Designing a helical minibinder against a putative kinase from Legionella massiliensis

The site on this kinase posed a problem of mixed chemistry. Its helices and loops presented hydrophobic side chains among both acidic and basic ones, so a binder had to cover nonpolar surface while accommodating charges of either sign. All structures and outcomes here were computed from models of the interface, and none was measured.

Target sequence: MSAMEYQTYNIEFMKNRQPRVFAVAGAPAAGKTTFVQQQIQTGVFPSAAFIHDCDLTMQNLKGYQEDLQRHGSAFAFSKWEMPARYLAEEELAEALRRKQDIIYDRSCALNSSLSFLEHLVTEKNYQLYFYYLEVDVETAERRALAREKATGRHVPVSLIKERISSLQKLLPAYQRLAHYFSSSPANIYD

Starting design, an 87-residue minibinder: MKTKIEKLKAKYIAILREMDRKEKADPEDIAELFKIIAEVKKLLKEKREEYFKNGNFGDDDFDEYDEIDELFDFHFLVKLAIKDLLE

Predicted starting complex, target first:
């Protein structure tokens, strides 16, 4: 195989490989961010994957950082969360066009989350790797309070309860959709 | 009783079905998809303003607004459809 033929084959192979979406679901304070970092470090998640995370996108905006410093987190969030969502969408669309592996860091607790992941599997030929972080309400509430003390980020207790309930209702659909499904206790992801 | 987003989703599906039936996307189909995008953006702005007007400033996490998250997910699906048609 000549160098030219090898290059052509590699380009075609890269275009035709089936891309993967790694979805990590859990209530607020379940430890999703730590879990994602650990899976990247251990090589379970590809280090070259595109990370879809609106909060990460917002934190990288210079205007957000300036307003956060001057006016506090509530003001900065209210001003920048919509621009951050739109930017994260554009970056995700480009990642999909390039058929990149994706780390999908959203709650997955909404019917629309399920519909989007269904779209990736059925229309974009993605394999879904779904990771559910199990947490009881009491543990999640305790962790959310500790995180609020450390970071200033408030998470309502009612949201935690709603997300756990909503995720549990959707789990059977995710199990049917996923190429790989895992459920693990969140107590290992402090 | 159908909400504004449900009406837009139905319109979106009807456009997709017609494009599939005729096996092409006319410029008018693409224009209608862009109109749906514009309407969803308008709804997003309205729902954001309602939320903050009601004094909900303690909620500063992206995962806190079902209506906004649902609207963004739909917005993204329509945007992807347009991008696929223009490629």
């Amino acid at each position: 195989m000549s160098a030219m033929e090898y290059q052509t084959y590699n380009i075609e192979f890269m275009k035709n490989r089936q891309p993967r979406v790694f979805a990590v679901a859990g209530a607020p304070a379940a430890g999703k961010t730590t879990f994602v970092q650990q899976q990247i470090q251990t090589g379970v998640f590809p280090s070259a994957a595109f990370i879809h995370d609106c909060d990460l996108t917002m934190q990288n905006l210079k205007g957000y950082q300036e307003d956060l410093q001057r006016h506090g987190s509530a003001f900065a969030f209210s001003k920048w969360e919509m621009p951050a969502r739109y930017l994260a969408e554009e970056e995700l669309a480009e990642a999909l066009r390039r058929k990149q592996d994706i780390i999908y860091d959203r709650s997955c607790a909404l019917n629309s989350s399920l519909s989007f992941l269904e779209h990736l599997v059925t229309e974009k030929n993605y394999q879904l790797y779904f990771y559910y972080l199990e947490v009881d309400v009491e543990t999640a509430e305790r962790r959310a309070l500790a995180r609020e003390k450390a970071t200033g980020r408030h998470v309502p207790v009612s949201l935690i309860k709603e997300r756990i309930s909503s995720l549990q209702k959707l789990l059977p659909a995710y199990q049917r959709l996923a190429h790989y499904f895992s459920s693990s206790p969140a107590n290992i992801y402090d | 009783m159908k909400t504004k987003i449900e009406k837009l989703k139905a319109k979106y599906i009807a456009i997709l079905r017609e494009m599939d039936r005729k096996e092409k996307a006319d410029p008018e189909d693409i224009a209608e998809l862009f109109k749906i995008i514009a309407e969803v953006k308008k709804l997003l702005k309205e729902k954001r303003e309602e939320y903050f007007k009601n004094g909900n400033f303690g909620d500063d996490d992206f995962d806190e607004y079902d209506e906004i998250d649902e609207l963004f997910d739909f917005h993204f699906l329509v945007k992807l459809a347009i991008k696929d048609l223009l490629e």

The starting design met the target mainly through its second and third helices. Every mutation was made in the binder and compared with the parent, the best design up to that point.

Design 1. K83R left predicted binding about the same. Lys83, on helix 3, had paired with target Glu90 and rested against Ala93. Arginine kept both contacts and added a salt bridge to target Glu94, but it also approached Arg97, whose like charge may have cancelled the gain.

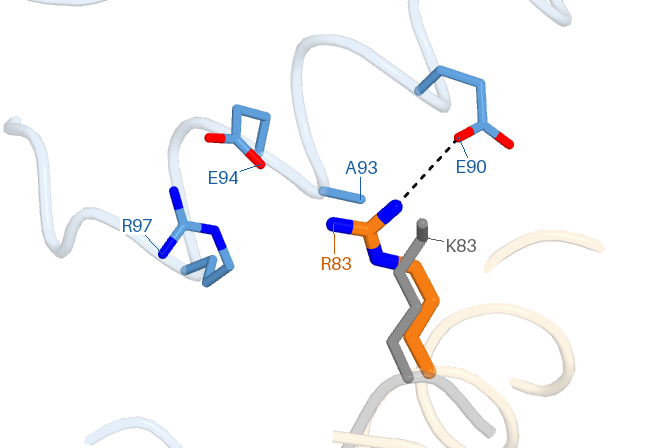
K83R near target Glu90, Ala93, Glu94 and Arg97, with the old side chain in gray, the new one in orange and target residues in blue. Throughout, dashed lines are the polar contacts of just the one model drawn; the description keeps to bonds found in a majority of the models.

Design 2. E64L/F72L was predicted to bind more weakly. On helix 3, Leu64 lost the glutamate's contact with target Leu159, while Leu72 reached only Met82 and Arg85 of the four target residues that the phenylalanine had covered. Losing the broad ring plausibly hurt, but the binder also shifted, and neither mutation was tested alone.

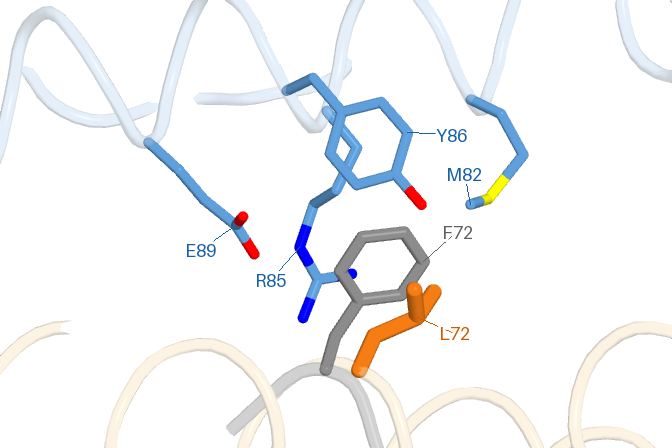
F72L beside target Met82, Arg85, Tyr86 and Glu89.

Design 3. D84F weakened predicted binding. Asp84, near the binder's C-terminus, had formed a salt bridge with target Lys124. Phenylalanine found no lasting partner, apparently giving up a charge pair for nothing.

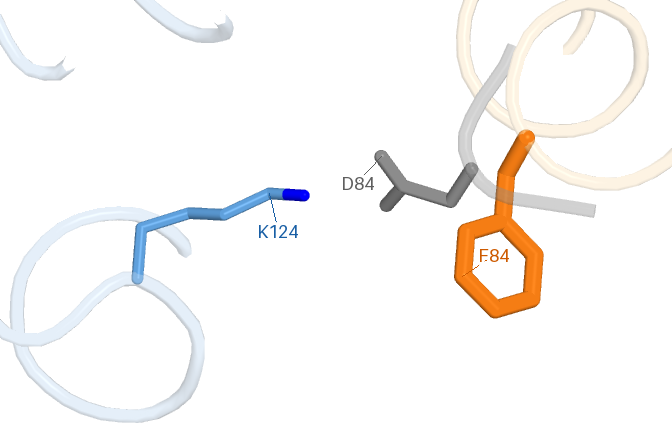
D84F near target Lys124.

Design 4. With R48Y/I68Q, the binder was predicted to bind more weakly. Arg48, on helix 2, had formed a salt bridge with target Glu81 and a hydrogen bond to the Ser78 backbone. Tyrosine still lay against target Met82 and hydrogen-bonded to Glu81, but offered no charge. Gln68 lost the isoleucine's faint contact with target Arg85. The missing salt bridge was a plausible cause, though the two mutations were not separated.

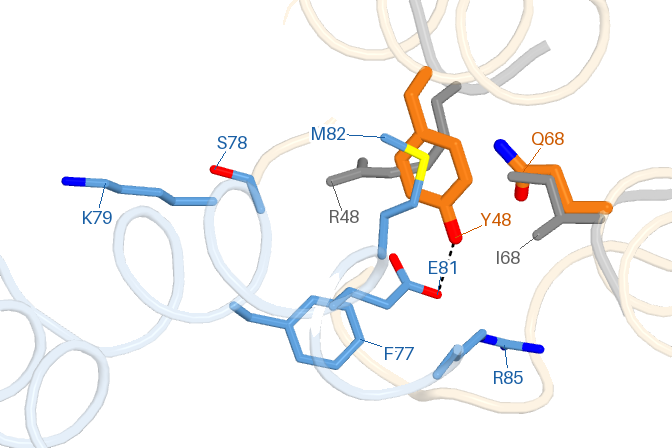
R48Y/I68Q among target Phe77, Ser78, Lys79, Glu81, Met82 and Arg85.

Design 5. L80G was predicted to bind much more weakly. Leu80, on helix 3, had covered target Ala93 and Leu96, which glycine could not reach. Nearby, binder Phe76 lost contact with target Leu92 and Ala93. The leucine probably anchored this hydrophobic patch, and glycine may also have destabilized the helix.

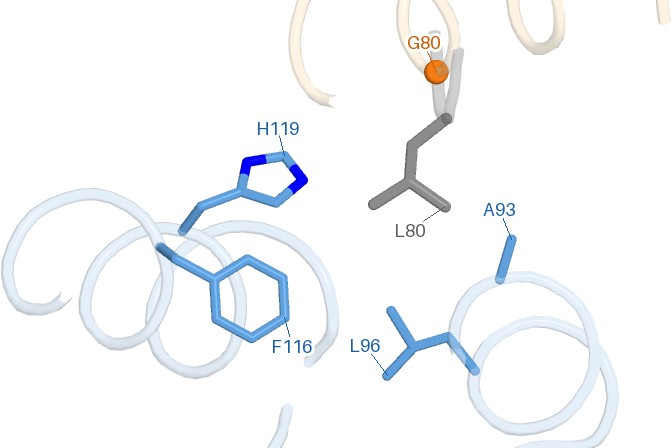
L80G facing target Ala93, Leu96, Phe116 and His119.

Design 6. Predicted binding was weaker with L44F. Both side chains touched target Met82 from helix 2, but in the mutant, binder Phe72 lost its own contact with that methionine. The larger ring may have disturbed the packing around it.

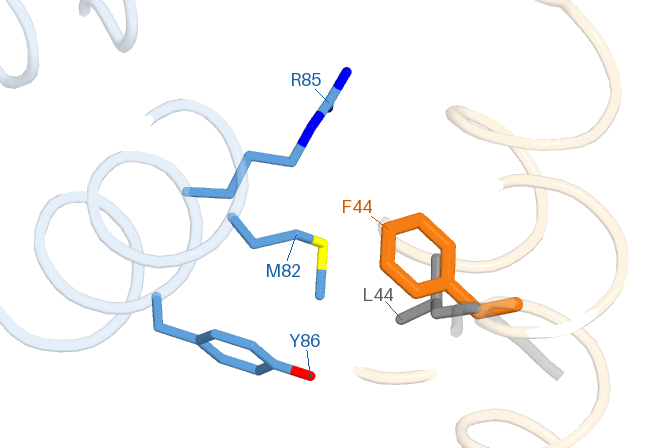
L44F beside target Met82, Arg85 and Tyr86.

Design 7. F52Y made little difference to predicted binding. Tyrosine lay against target Ser78 from helix 2, as phenylalanine had, and its hydroxyl gained no partner.

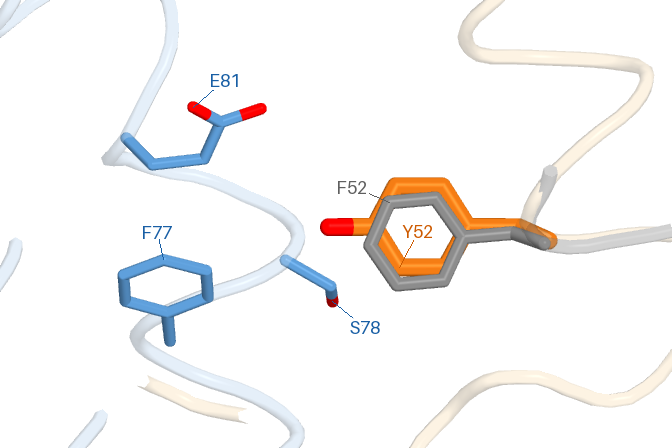
F52Y near target Phe77, Ser78 and Glu81.

Design 8. L44I/I68K was predicted to bind far more weakly. Ile44 only grazed target Met82, against which leucine had packed. Lys68 gained a salt bridge to target Glu81, but brought a positive charge close to Arg85, which isoleucine had merely brushed. Binder Asp69 also lost its pairing with target Arg106. Poorer packing and charge repulsion could both have contributed.

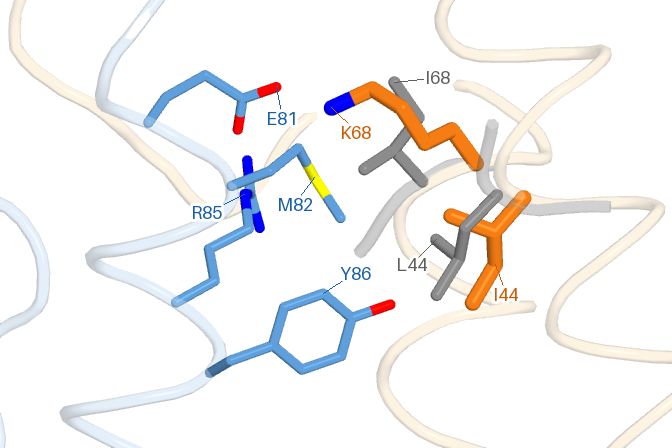
L44I/I68K among target Glu81, Met82, Arg85 and Tyr86.

Design 9. D60E was predicted to bind about as tightly as the parent. Asp60, in the loop before helix 3, had touched target Phe77. The longer glutamate also reached Ser73, Ala74 and Arg153, and hydrogen-bonded to the Ala74 backbone. The contacts did not explain why this brought no benefit.

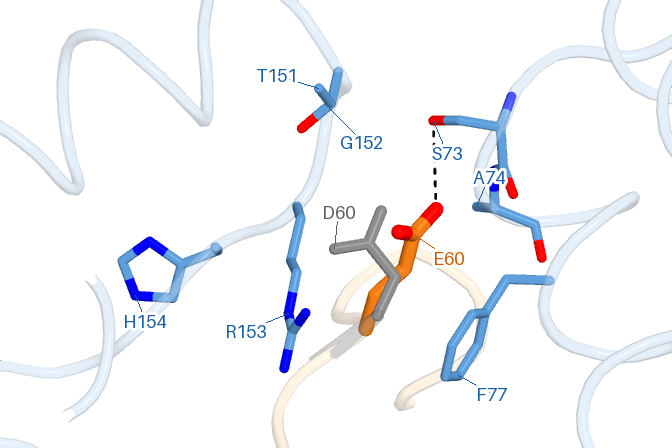
D60E near target Ser73, Ala74, Phe77 and Arg153.

Design 10. D61A left predicted binding essentially unchanged. This loop aspartate had only skimmed target Phe77, and alanine made no persistent contact, suggesting that the side chain contributed little.

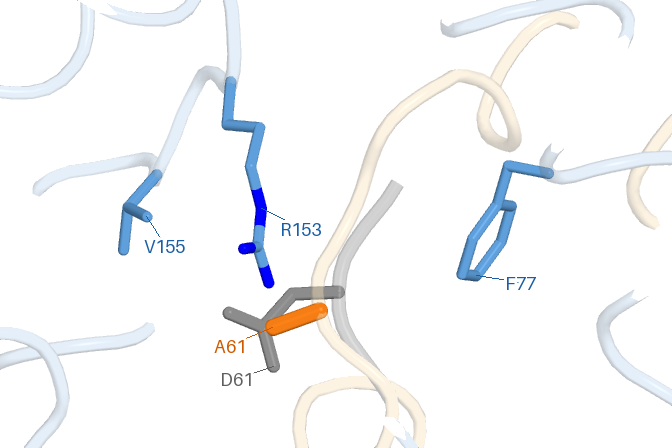
D61A near target Phe77, Arg153 and Val155.

Design 11. D61G/D69S also had little effect on predicted binding. Gly61 stayed at the margin of target Phe77. On helix 3, Ser69 gave up the aspartate's salt bridges to target Arg85 and Arg106, while binder Glu70 gained a hydrogen bond to target Ser112. That bond may have compensated, or the salt bridges may have been worth little after the cost of shedding water.

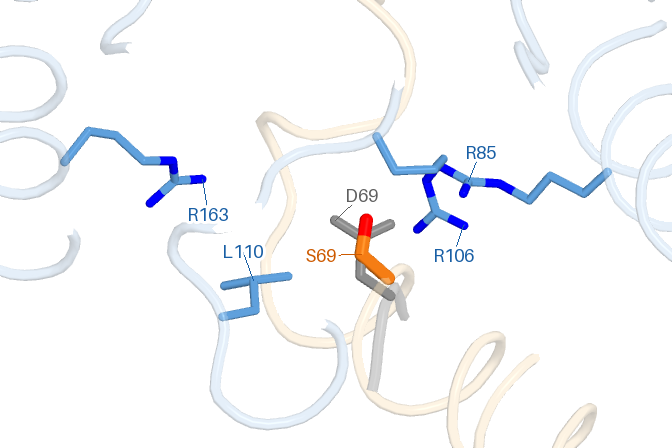
D69S beside target Arg85, Arg106, Leu110 and Arg163.

Design 12. D66N was predicted to bind more tightly. Asp66, on helix 3, had paired with target Arg163 but sat close to the like charge of Glu162. Neutral asparagine hydrogen-bonded to both and kept the contact with target Leu110, probably relieving repulsion because an amide can both donate and accept hydrogen bonds. The binder shifted too: its Phe62 left target Cys54, Asp55 and Met58 for Leu159, and its loop gained contacts with target His154 and Ser158. This design became the parent.

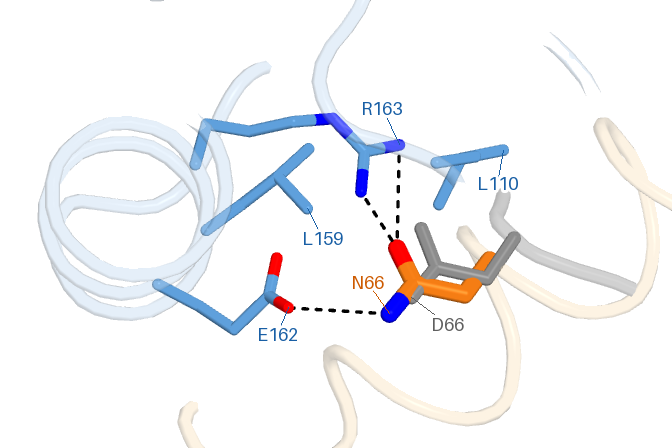
D66N among target Leu110, Leu159, Glu162 and Arg163.

Design 13. E70A/F76Y weakened predicted binding greatly. Residue 70 had little contact with the target before or after. Phe76, on helix 3, had filled a pocket of target Glu89, Leu92, Ala93, Leu96 and Phe116. Tyrosine hydrogen-bonded to the Ala93 backbone but lost Leu96. Its hydroxyl may have fitted poorly on a rigid ring, though E70A could have shared the blame.

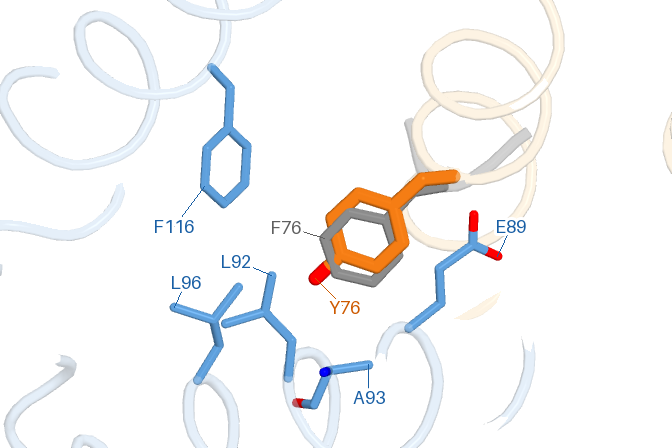
F76Y against target Glu89, Leu92, Ala93, Leu96 and Phe116.

Design 14. K83R, now on the D66N parent, again left predicted binding about level. As before, arginine added a salt bridge to target Glu94 at the apparent price of approaching Arg97.

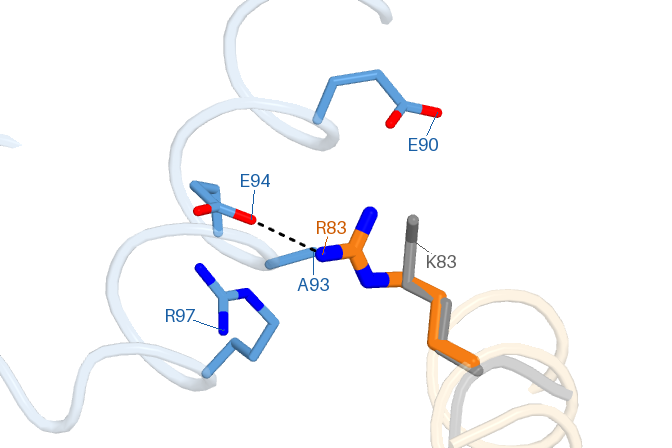
K83R near target Glu90, Ala93, Glu94 and Arg97.

Design 15. With F52Y/F76R, the binder was predicted to bind more tightly. Arg76 gave up target Ala93 and Leu96 but still lay along Leu92 and Phe116, formed a salt bridge with Glu89, and hydrogen-bonded to His52 and Tyr104 on the target's strands. Its long, flexible chain seemed to suit both the nonpolar wall and the polar groups beyond. Binder Tyr52 lost target Phe77 and gained a hydrogen bond to Glu81. F52Y alone had been neutral on the earlier parent, which pointed toward the arginine without proving it responsible. Both mutations were carried forward.

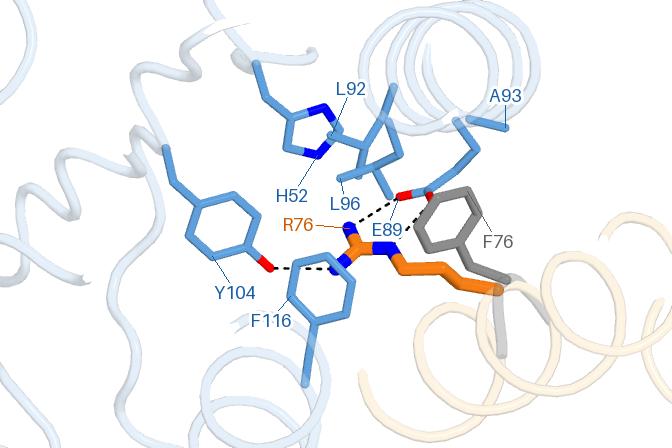
F76R among target His52, Glu89, Leu92, Ala93, Leu96, Tyr104 and Phe116.

Design 16. R48I was predicted to bind more weakly. Isoleucine kept target Met82 and added Tyr86, but lost the salt bridge to Glu81, and the binder shifted. Together with design 4, this suggested that position 48 benefited from a positive charge.

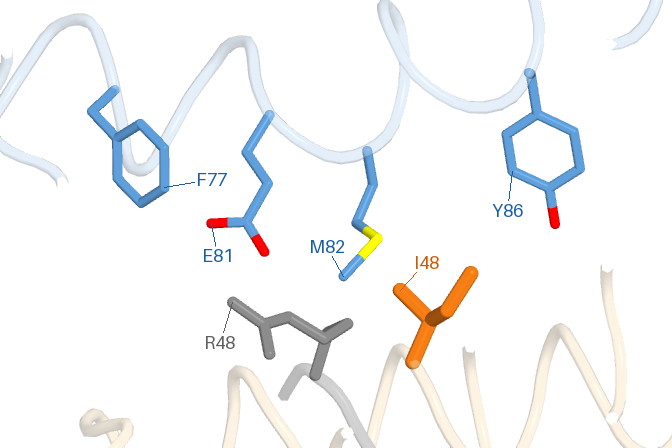
R48I near target Phe77, Glu81, Met82 and Tyr86.

The best overall was design 15, carrying F52Y/D66N/F76R. It was predicted to bind much more tightly than the starting design, and its interface was modelled with confidence.

Final design: MKTKIEKLKAKYIAILREMDRKEKADPEDIAELFKIIAEVKKLLKEKREEYYKNGNFGDDDFDEYNEIDELFDFHRLVKLAIKDLLE

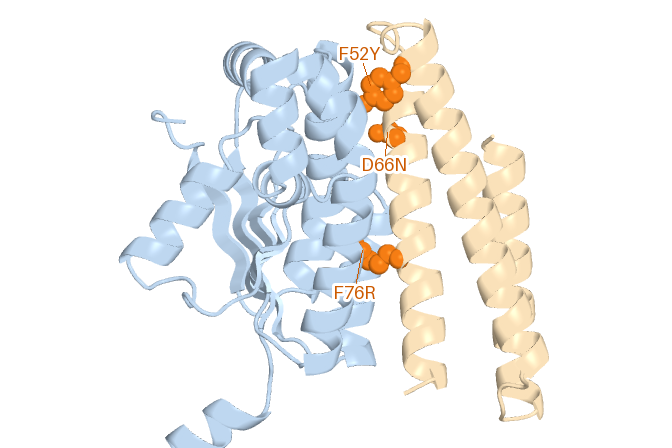
The final complex, with the target in pale blue, the binder in pale orange and side chains that differ from the start as orange spheres.

For this target, the predictions favored an interface carried by helix 3 and supported by helix 2. They preferred leucine at binder position 80 over target Ala93 and Leu96, leucine at 44 beside Met82 and, less certainly, phenylalanine at 72 across Met82, Arg85 and Tyr86. Among polar residues, they favored a neutral amide at 66 between target Glu162 and Arg163, arginine at 48 opposite Glu81, and aspartate at 84 opposite Lys124. Arginine at 76, reaching target Glu89, His52 and Tyr104, was favored in combination with binder Tyr52. Positions 60, 61, 69 and 83 tolerated the substitutions tried.

The predictions argued against stripping the side chain from 80, enlarging 44, putting an acid at 66, or trading the charges at 48 and 84 for hydrophobic groups. Tyrosine at 76 and lysine at 68 were also suspect, although each was seen only alongside a second mutation.